Scientist: The target is UDP-N-acetylglucosamine transferase subunit ALG13 from Chaetothyriales.

Target sequence: MRLDPNTPPVSAGGKRLFVTIGATAPFNSLIRAVLAHGFLQALTDHHFTELRIQHGDGGAHILQEADLSNIKERYGLTVTGFDFKKEGLNGELAALQSNDVEKEGAVVSHAGSGSVLDALRMNVPLVVVPNEDLLHNHQVELAEVLEKQKYVVHGKLGDLAAAIARVEQLRRAARQWPPVTSGEEKYQKGLKGVLDEEMGWVD

Starting minibinder: HELSLSEAFIEFILRLAVIYLRFGDPDDDEDYEIMLRGLEIVEAFDEGDEPVSEEEFIELMKDPEFQEFVKKLYKKAEEEEEEEQ

Backbone model:
Amino acid sequence: MRLDPNTPPVSAGGKRLFVTIGATAPFNSLIRAVLAHGFLQALTDHHFTELRIQHGDGGAHILQEADLSNIKERYGLTVTGFDFKKEGLNGELAALQSNDVEKEGAVVSHAGSGSVLDALRMNVPLVVVPNEDLLHNHQVELAEVLEKQKYVVHGKLGDLAAAIARVEQLRRAARQWPPVTSGEEKYQKGLKGVLDEEMGWVD
Amino acid sequence: HELSLSEAFIEFILRLAVIYLRFGDPDDDEDYEIMLRGLEIVEAFDEGDEPVSEEEFIELMKDPEFQEFVKKLYKKAEEEEEEEQ
């Protein structure tokens, strides 16, 4: 099903980073972090030409304050944004895909499970940025588990420039090999044993 | 002192997500929604100090559709390991 005919295509020869804060809660610190000088320079260093941000209602002012014409002049980055899409984000994710690895985009996402699963389901390189202020921070645990298995980069707000470099390395690994499976084999066997014994599930 | 039931379920769901990403069918929308249900319960624990609903985890673990999803993943993982050998 086509999900979003309104997603502008990546310009010819372009490479897009898509940033999403999700649909349910503001994450203005992430929006500010991806518009900071160090991160914009990291995007330029890795040949990104477009930065597209789902910023929500509260984040639009941050883009207005960012002087997007100056960003274009200094970094060669075209910045666009939107608040929400009722149809979901698969159109945005699909726009990042490319048969040319040098033009394949990437995602920086809040750690909402729908956004994470959507990006991974579409095999798009992904940086996951959890909100580390949560008291029960299972978003951090999820990001760590997925990063250990080489599915994502666990991004931190103070160090997103490094996360971009790491996701570019992840992109090349994902193209060449299936994900590392040795730890997954151990978890699968142990998990099946627990399910059979504790829950009474039998095949 | 024992681990809470919620912590055990959370660990199980997070490990299941890894299995799903490796062996699941990305084109099966029903399996995607079931996996997402588990992860959304984990997210509810993170969104505040609200009491974790152990009832929601228990209901998921008893759901025949969820049980079948888990069994299908293990079966698919076993079949793909055999094909790789």

All structures and binding effects here are computed predictions, not measurements.

The first variant is Val18→Pro/Asp25→Ile. Binder Val18 rests against target Gln149, while Asp25 has no steady contact. How does it compare with the starting design?

Colleague: It is predicted to bind far worse, with no reliable placement on the target. Proline can strain a helix, and isoleucine makes a charged loop position greasy, but neither can be blamed individually. The starting design remains the running best.

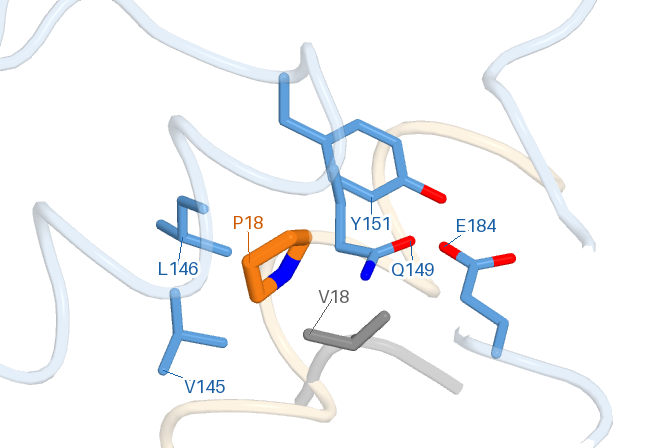
Val18→Pro, overlaid on the earlier pose near target Val145, Gln149 and Tyr151, with the old side chain gray, the new one orange and target residues blue. Dashes in these pictures mark polar contacts in a single prediction; a bond that most other predictions lack is treated as absent in the text.

Scientist: Next is Arg15→Asp/Pro26→Lys/Glu43→Gly/Tyr74→Arg. Arg15 has no steady partner, Pro26's backbone hydrogen-bonds to target Arg121, Glu43 bonds to target Ser113, and Tyr74 lies against target Leu191 and Leu195. Is binding worse or better?

Colleague: Worse, in the prediction, and the binder's position becomes uncertain. Glycine may loosen its helix, and lysine may be repelled by target Arg121, though the effects can't be separated.

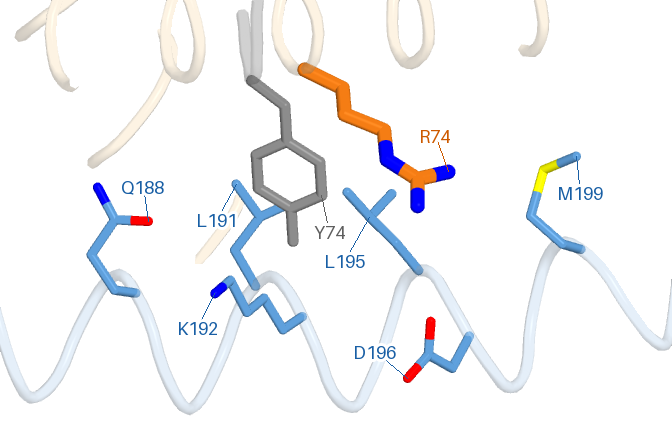
Tyr74→Arg near target Leu191, Lys192 and Leu195.

Scientist: Val18 meets target Gln149, Leu21 touches target Leu120 and Tyr151, Arg22 makes a backbone hydrogen bond with that tyrosine, and Phe66 has no lasting contact. Does Val18→Tyr/Leu21→Met/Arg22→Asn/Phe66→Ile help or hurt?

Colleague: It hurts predicted binding badly, and no convincing complex emerges. Reshaping several neighbors on the first helix may spoil the fit around target Tyr151.

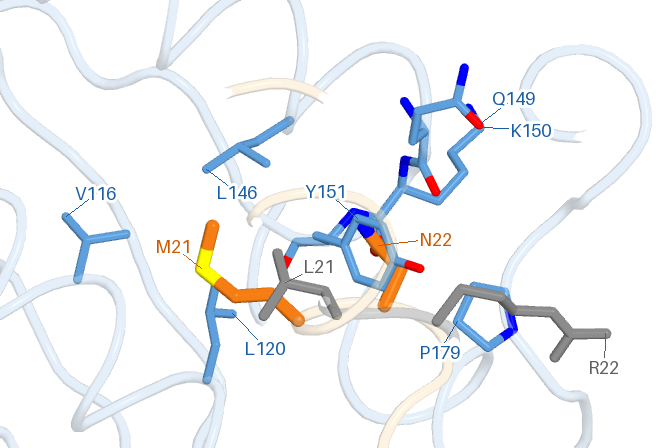
Leu21→Met/Arg22→Asn, overlaid on the earlier pose near target Leu120, Gln149 and Tyr151.

Scientist: Evaluate Val18→Pro/Phe45→Tyr/Lys72→Arg/Tyr74→Glu. Val18 and Tyr74 still have their original contacts, Phe45 grazes target His136 and His138, and Lys72 has no steady partner.

Colleague: Predicted affinity increases, making this the running best. The binder shifts, Pro18 meets target Val145 as well as Gln149, and Glu74 lies against target Lys192. Tyr45 and Arg72 make little or no contact. Elsewhere, binder Phe12 gains target Val194, and binder Leu39 gains target Leu142. The new seating may explain the gain. Pro18 also appeared in a much weaker variant, so its value may depend on context.

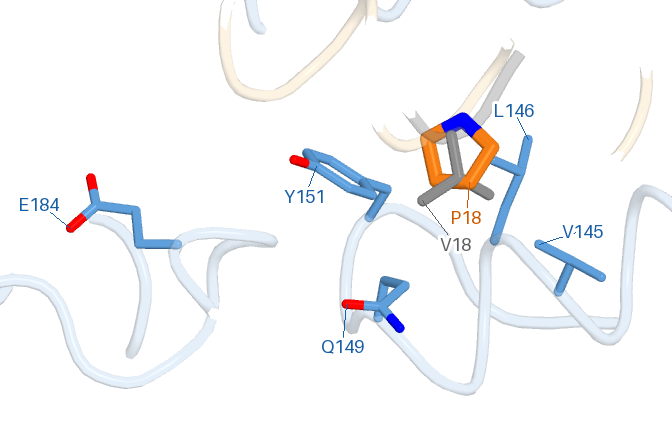
Val18→Pro near target Val145, Leu146, Gln149 and Tyr151.

Scientist: Arg15 now touches target Val194. Tyr32 lies against target Leu117 and Arg121 and hydrogen-bonds to Asp118. Following Arg15→Met/Tyr32→Lys, how does the binder compare with the running best?

Colleague: It is predicted to bind much worse. Met15 only brushes target Leu191. Lys32 forms a salt bridge with target Asp118, but loses Leu117 and brings positive charge close to Arg121. That repulsion may outweigh the bridge, although Met15 could also contribute.

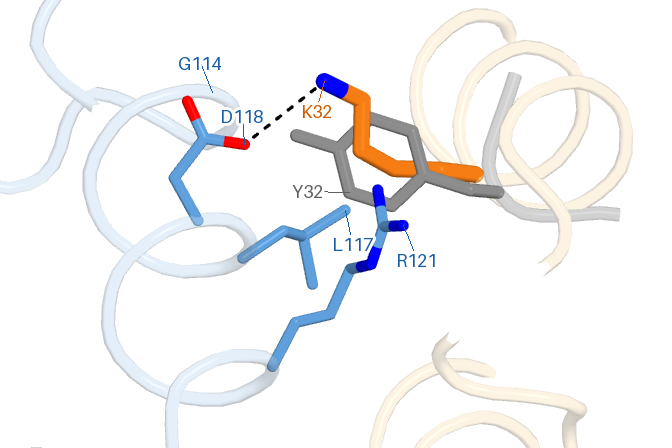
Tyr32→Lys near target Leu117, Asp118 and Arg121.

Scientist: Take Arg15→Val/Pro18→Trp/Met61→Glu/Leu73→Ile. Arg15 contacts target Val194, Pro18 target Val145 and Gln149, and Leu73 target Leu191, while Met61 now has no steady partner. Better or worse?

Colleague: Far worse by prediction, with no dependable pose. Tryptophan may be too bulky at position 18, which would fit the earlier result with tyrosine, but both came with other replacements.

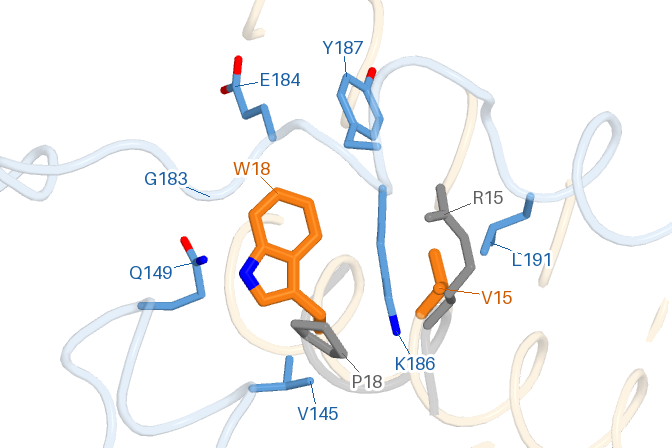
Pro18→Trp/Arg15→Val near target Val145, Gln149, Tyr187 and Leu191.

Scientist: Phe12 rests on target Val194 and Leu195, and Arg15 shares that valine. Does Phe12→Tyr/Arg15→Lys help or hurt?

Colleague: Neither, as modelled, so the running best stands. Tyr12 moves onto target Leu191, and Lys15 skims Val194. Keeping an aromatic ring and a positive charge probably preserves what matters.

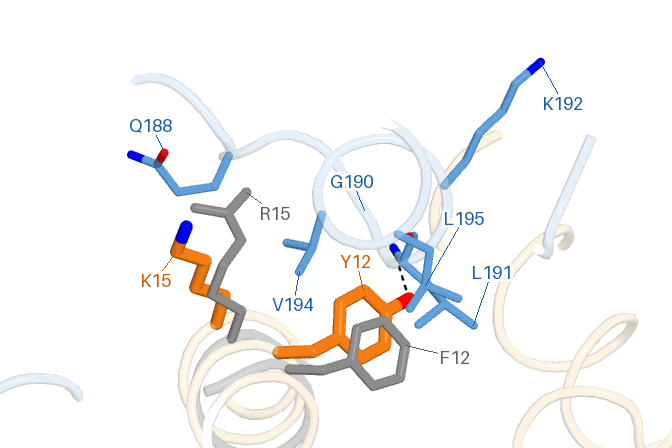
Phe12→Tyr/Arg15→Lys near target Leu191, Val194 and Leu195.

Scientist: Ala8 sits against target Glu198. What effect does Ala8→Met have on affinity?

Colleague: No discernible effect is predicted. Methionine touches target Val194 instead, apparently trading one modest contact for another.

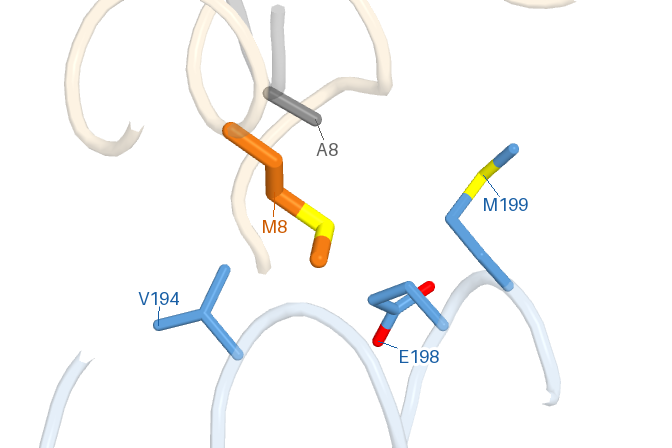
Ala8→Met near target Val194, Glu198 and Met199.

Scientist: Leu36 lies against target Ser113 and Leu117. How does the binder compare after Leu36→His?

Colleague: It is expected to bind worse than the running best. His36 touches target Gly114 and Leu117, while binder Leu39 loses target Leu142. A flat, polar ring probably fits this patch less well than leucine, and here the replacement is tested alone.

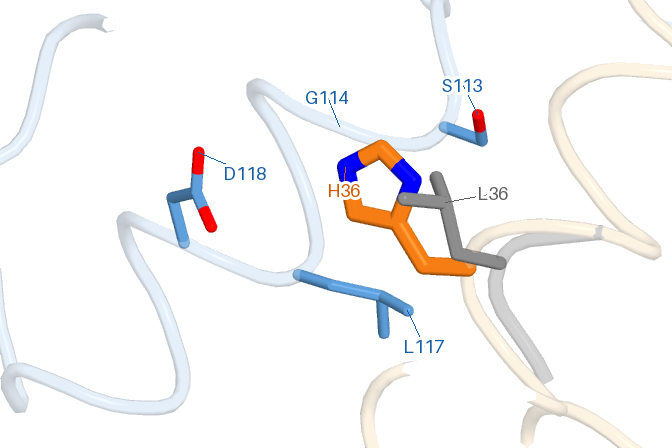
Leu36→His near target Ser113, Gly114 and Leu117.

Scientist: Glu74 touches target Lys192. Is binding worse or better with Glu74→Arg?

Colleague: Neither; the prediction is essentially unchanged. Arginine just brushes target Leu191, Lys192 and Leu195. Since reversing the charge matters so little, attraction to that lysine probably wasn't behind the earlier gain.

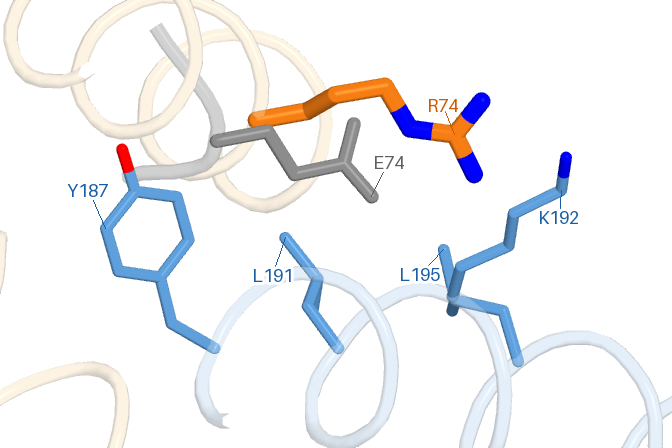
Glu74→Arg near target Leu191, Lys192 and Leu195.

Scientist: Glu11 grazes target Glu198, and Ile41 has no steady target contact. Does Glu11→Lys/Ile41→Leu help or hurt?

Colleague: It helps predicted binding, and both replacements join the running best. Lys11 forms a salt bridge with target Glu141, and binder Glu7 gains a hydrogen bond to target His138. Positive charge plausibly suits a position between acidic target residues. Leu41 still has no regular partner, but an indirect contribution remains possible.

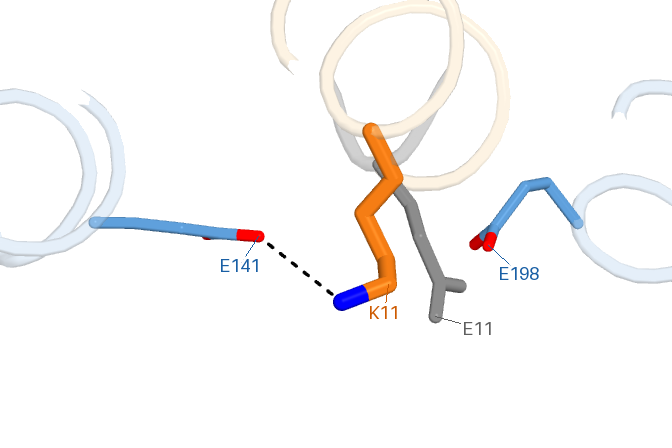
Glu11→Lys near target Glu141 and Glu198.

Scientist: Evaluate Glu2→Ser/Ala8→Asn/Pro26→Gln/Tyr32→Glu. Glu2 has no steady contact, Ala8 now skims target Glu198, Pro26's backbone bonds to target Arg121, and Tyr32 meets target Leu117, Asp118 and Arg121.

Colleague: Computed affinity stays about level, so none is kept. Ser2 remains unpaired, Asn8 hydrogen-bonds to target Glu198, and Gln26 retains the backbone bond. Glu32 forms a salt bridge with target Arg121 but sits near the like-charged Asp118. Either charge at position 32 thus meets both attraction and repulsion, and here gains and losses may cancel.

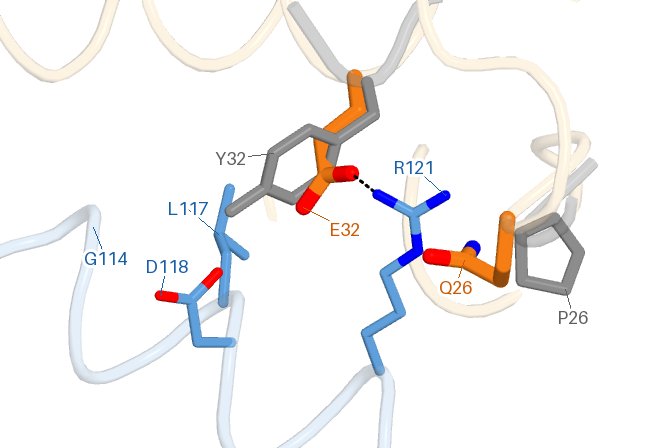
Tyr32→Glu/Pro26→Gln near target Leu117, Asp118 and Arg121.

Scientist: In the running best, Glu74 now rests on target Leu191. How does Glu74→Met compare?

Colleague: It is predicted to bind comparably. Methionine touches the same leucine, and its nonpolar character brings no clear benefit. This position seems tolerant.

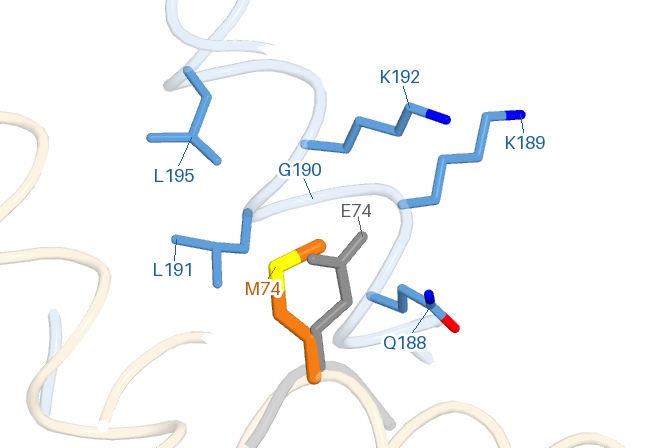
Glu74→Met near target Leu191, Lys192 and Leu195.

Scientist: Glu43 hydrogen-bonds to both the backbone and side chain of target Ser113. Is binding worse or better with Glu43→Met?

Colleague: About the same in the model, so glutamate stays. Methionine gives up those bonds and settles against target His138, Gln139 and Leu142, while binder Glu7 and Tyr45 lose His138. The new packing may offset the losses.

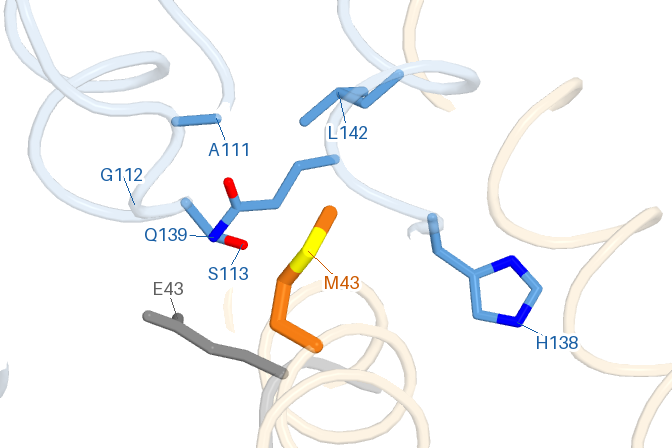
Glu43→Met near target Ser113, His138, Gln139 and Leu142.

Scientist: Ile10 touches target His138, and Asp46 hydrogen-bonds to it while resting against His136. Arg15 brushes target Tyr187 and Val194, and Glu40 grazes target Ser113. Does Ile10→Lys/Arg15→Tyr/Glu40→Ile/Asp46→Ile help or hurt?

Colleague: It hurts greatly in the prediction, leaving no trustworthy pose. Isoleucine can't make aspartate's side-chain hydrogen bonds, and lysine puts charge in place of a nonpolar contact. Disrupting the surroundings of target His138 is a plausible cause, though no replacement is isolated.

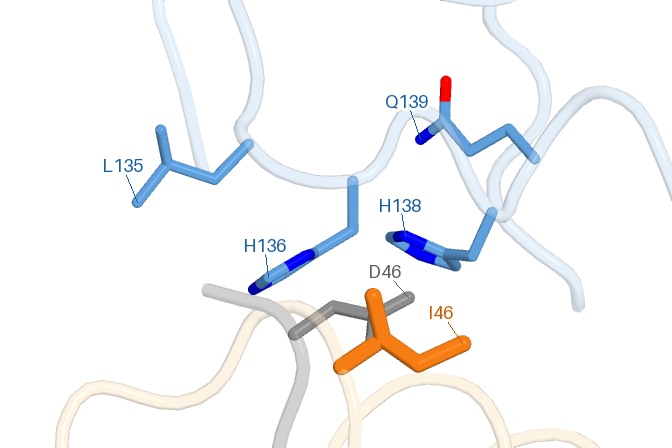
Asp46→Ile near target His136, His138 and Gln139.

Scientist: Leu14 lies against target His138, Glu141 and Leu142. What does Leu14→Ile do to affinity?

Colleague: Predicted affinity increases, and this becomes the running best. Isoleucine keeps those contacts and adds target Val145. Its branch sits closer to the backbone, which probably matches this helical surface better.

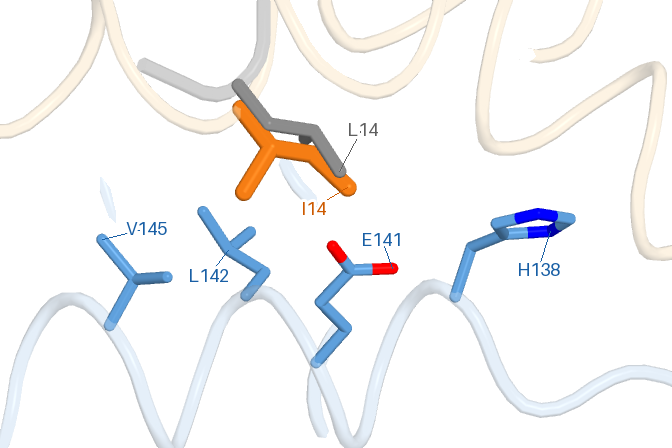
Leu14→Ile near target His138, Glu141, Leu142 and Val145.

Scientist: Which design is best overall?

Colleague: That one, carrying Glu11→Lys/Leu14→Ile/Val18→Pro/Ile41→Leu/Phe45→Tyr/Lys72→Arg/Tyr74→Glu. It is predicted to bind far better than the start, with a confidently modelled interface.

Final sequence: HELSLSEAFIKFIIRLAPIYLRFGDPDDDEDYEIMLRGLELVEAYDEGDEPVSEEEFIELMKDPEFQEFVKRLEKKAEEEEEEEQ

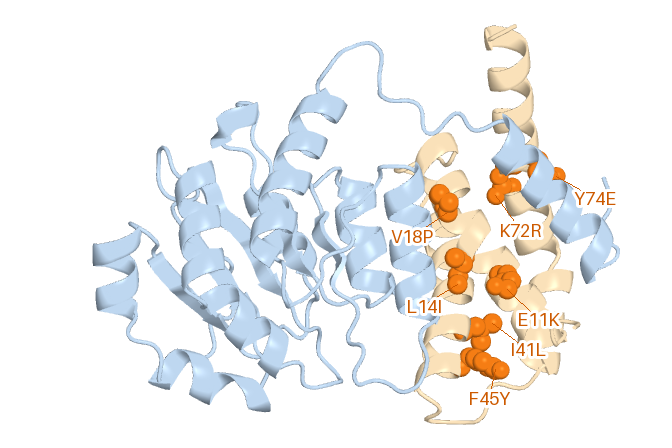
The final complex, with the target pale blue, the binder pale orange and side chains that differ from the start as orange spheres.

Scientist: So what does this target want from a binder?

Colleague: The predictions favor closely fitting nonpolar side chains on the binder's first two helices. Phe12 covers target Leu191, Val194 and Leu195; Ile14 and Pro18 meet target Val145; Leu21 meets target Leu120 and Tyr151; and Leu36 and Leu39 cover target Leu117. The direct evidence is for isoleucine at 14 and leucine at 36.

Around these, the favored design pairs binder Lys11 with target Glu141, Asp29 with target Arg121, Tyr32 with target Asp118, and Asp46 with target His138, which Ile10 also touches. Binder positions 8, 43 and 74 appear flexible.

The predictions argue against histidine at 36. More tentatively, because these changes came in groups, they discourage large rings at 18, lysine at 32, removing the positive charge at 15, and disturbing Ile10 and Asp46 beside target His138.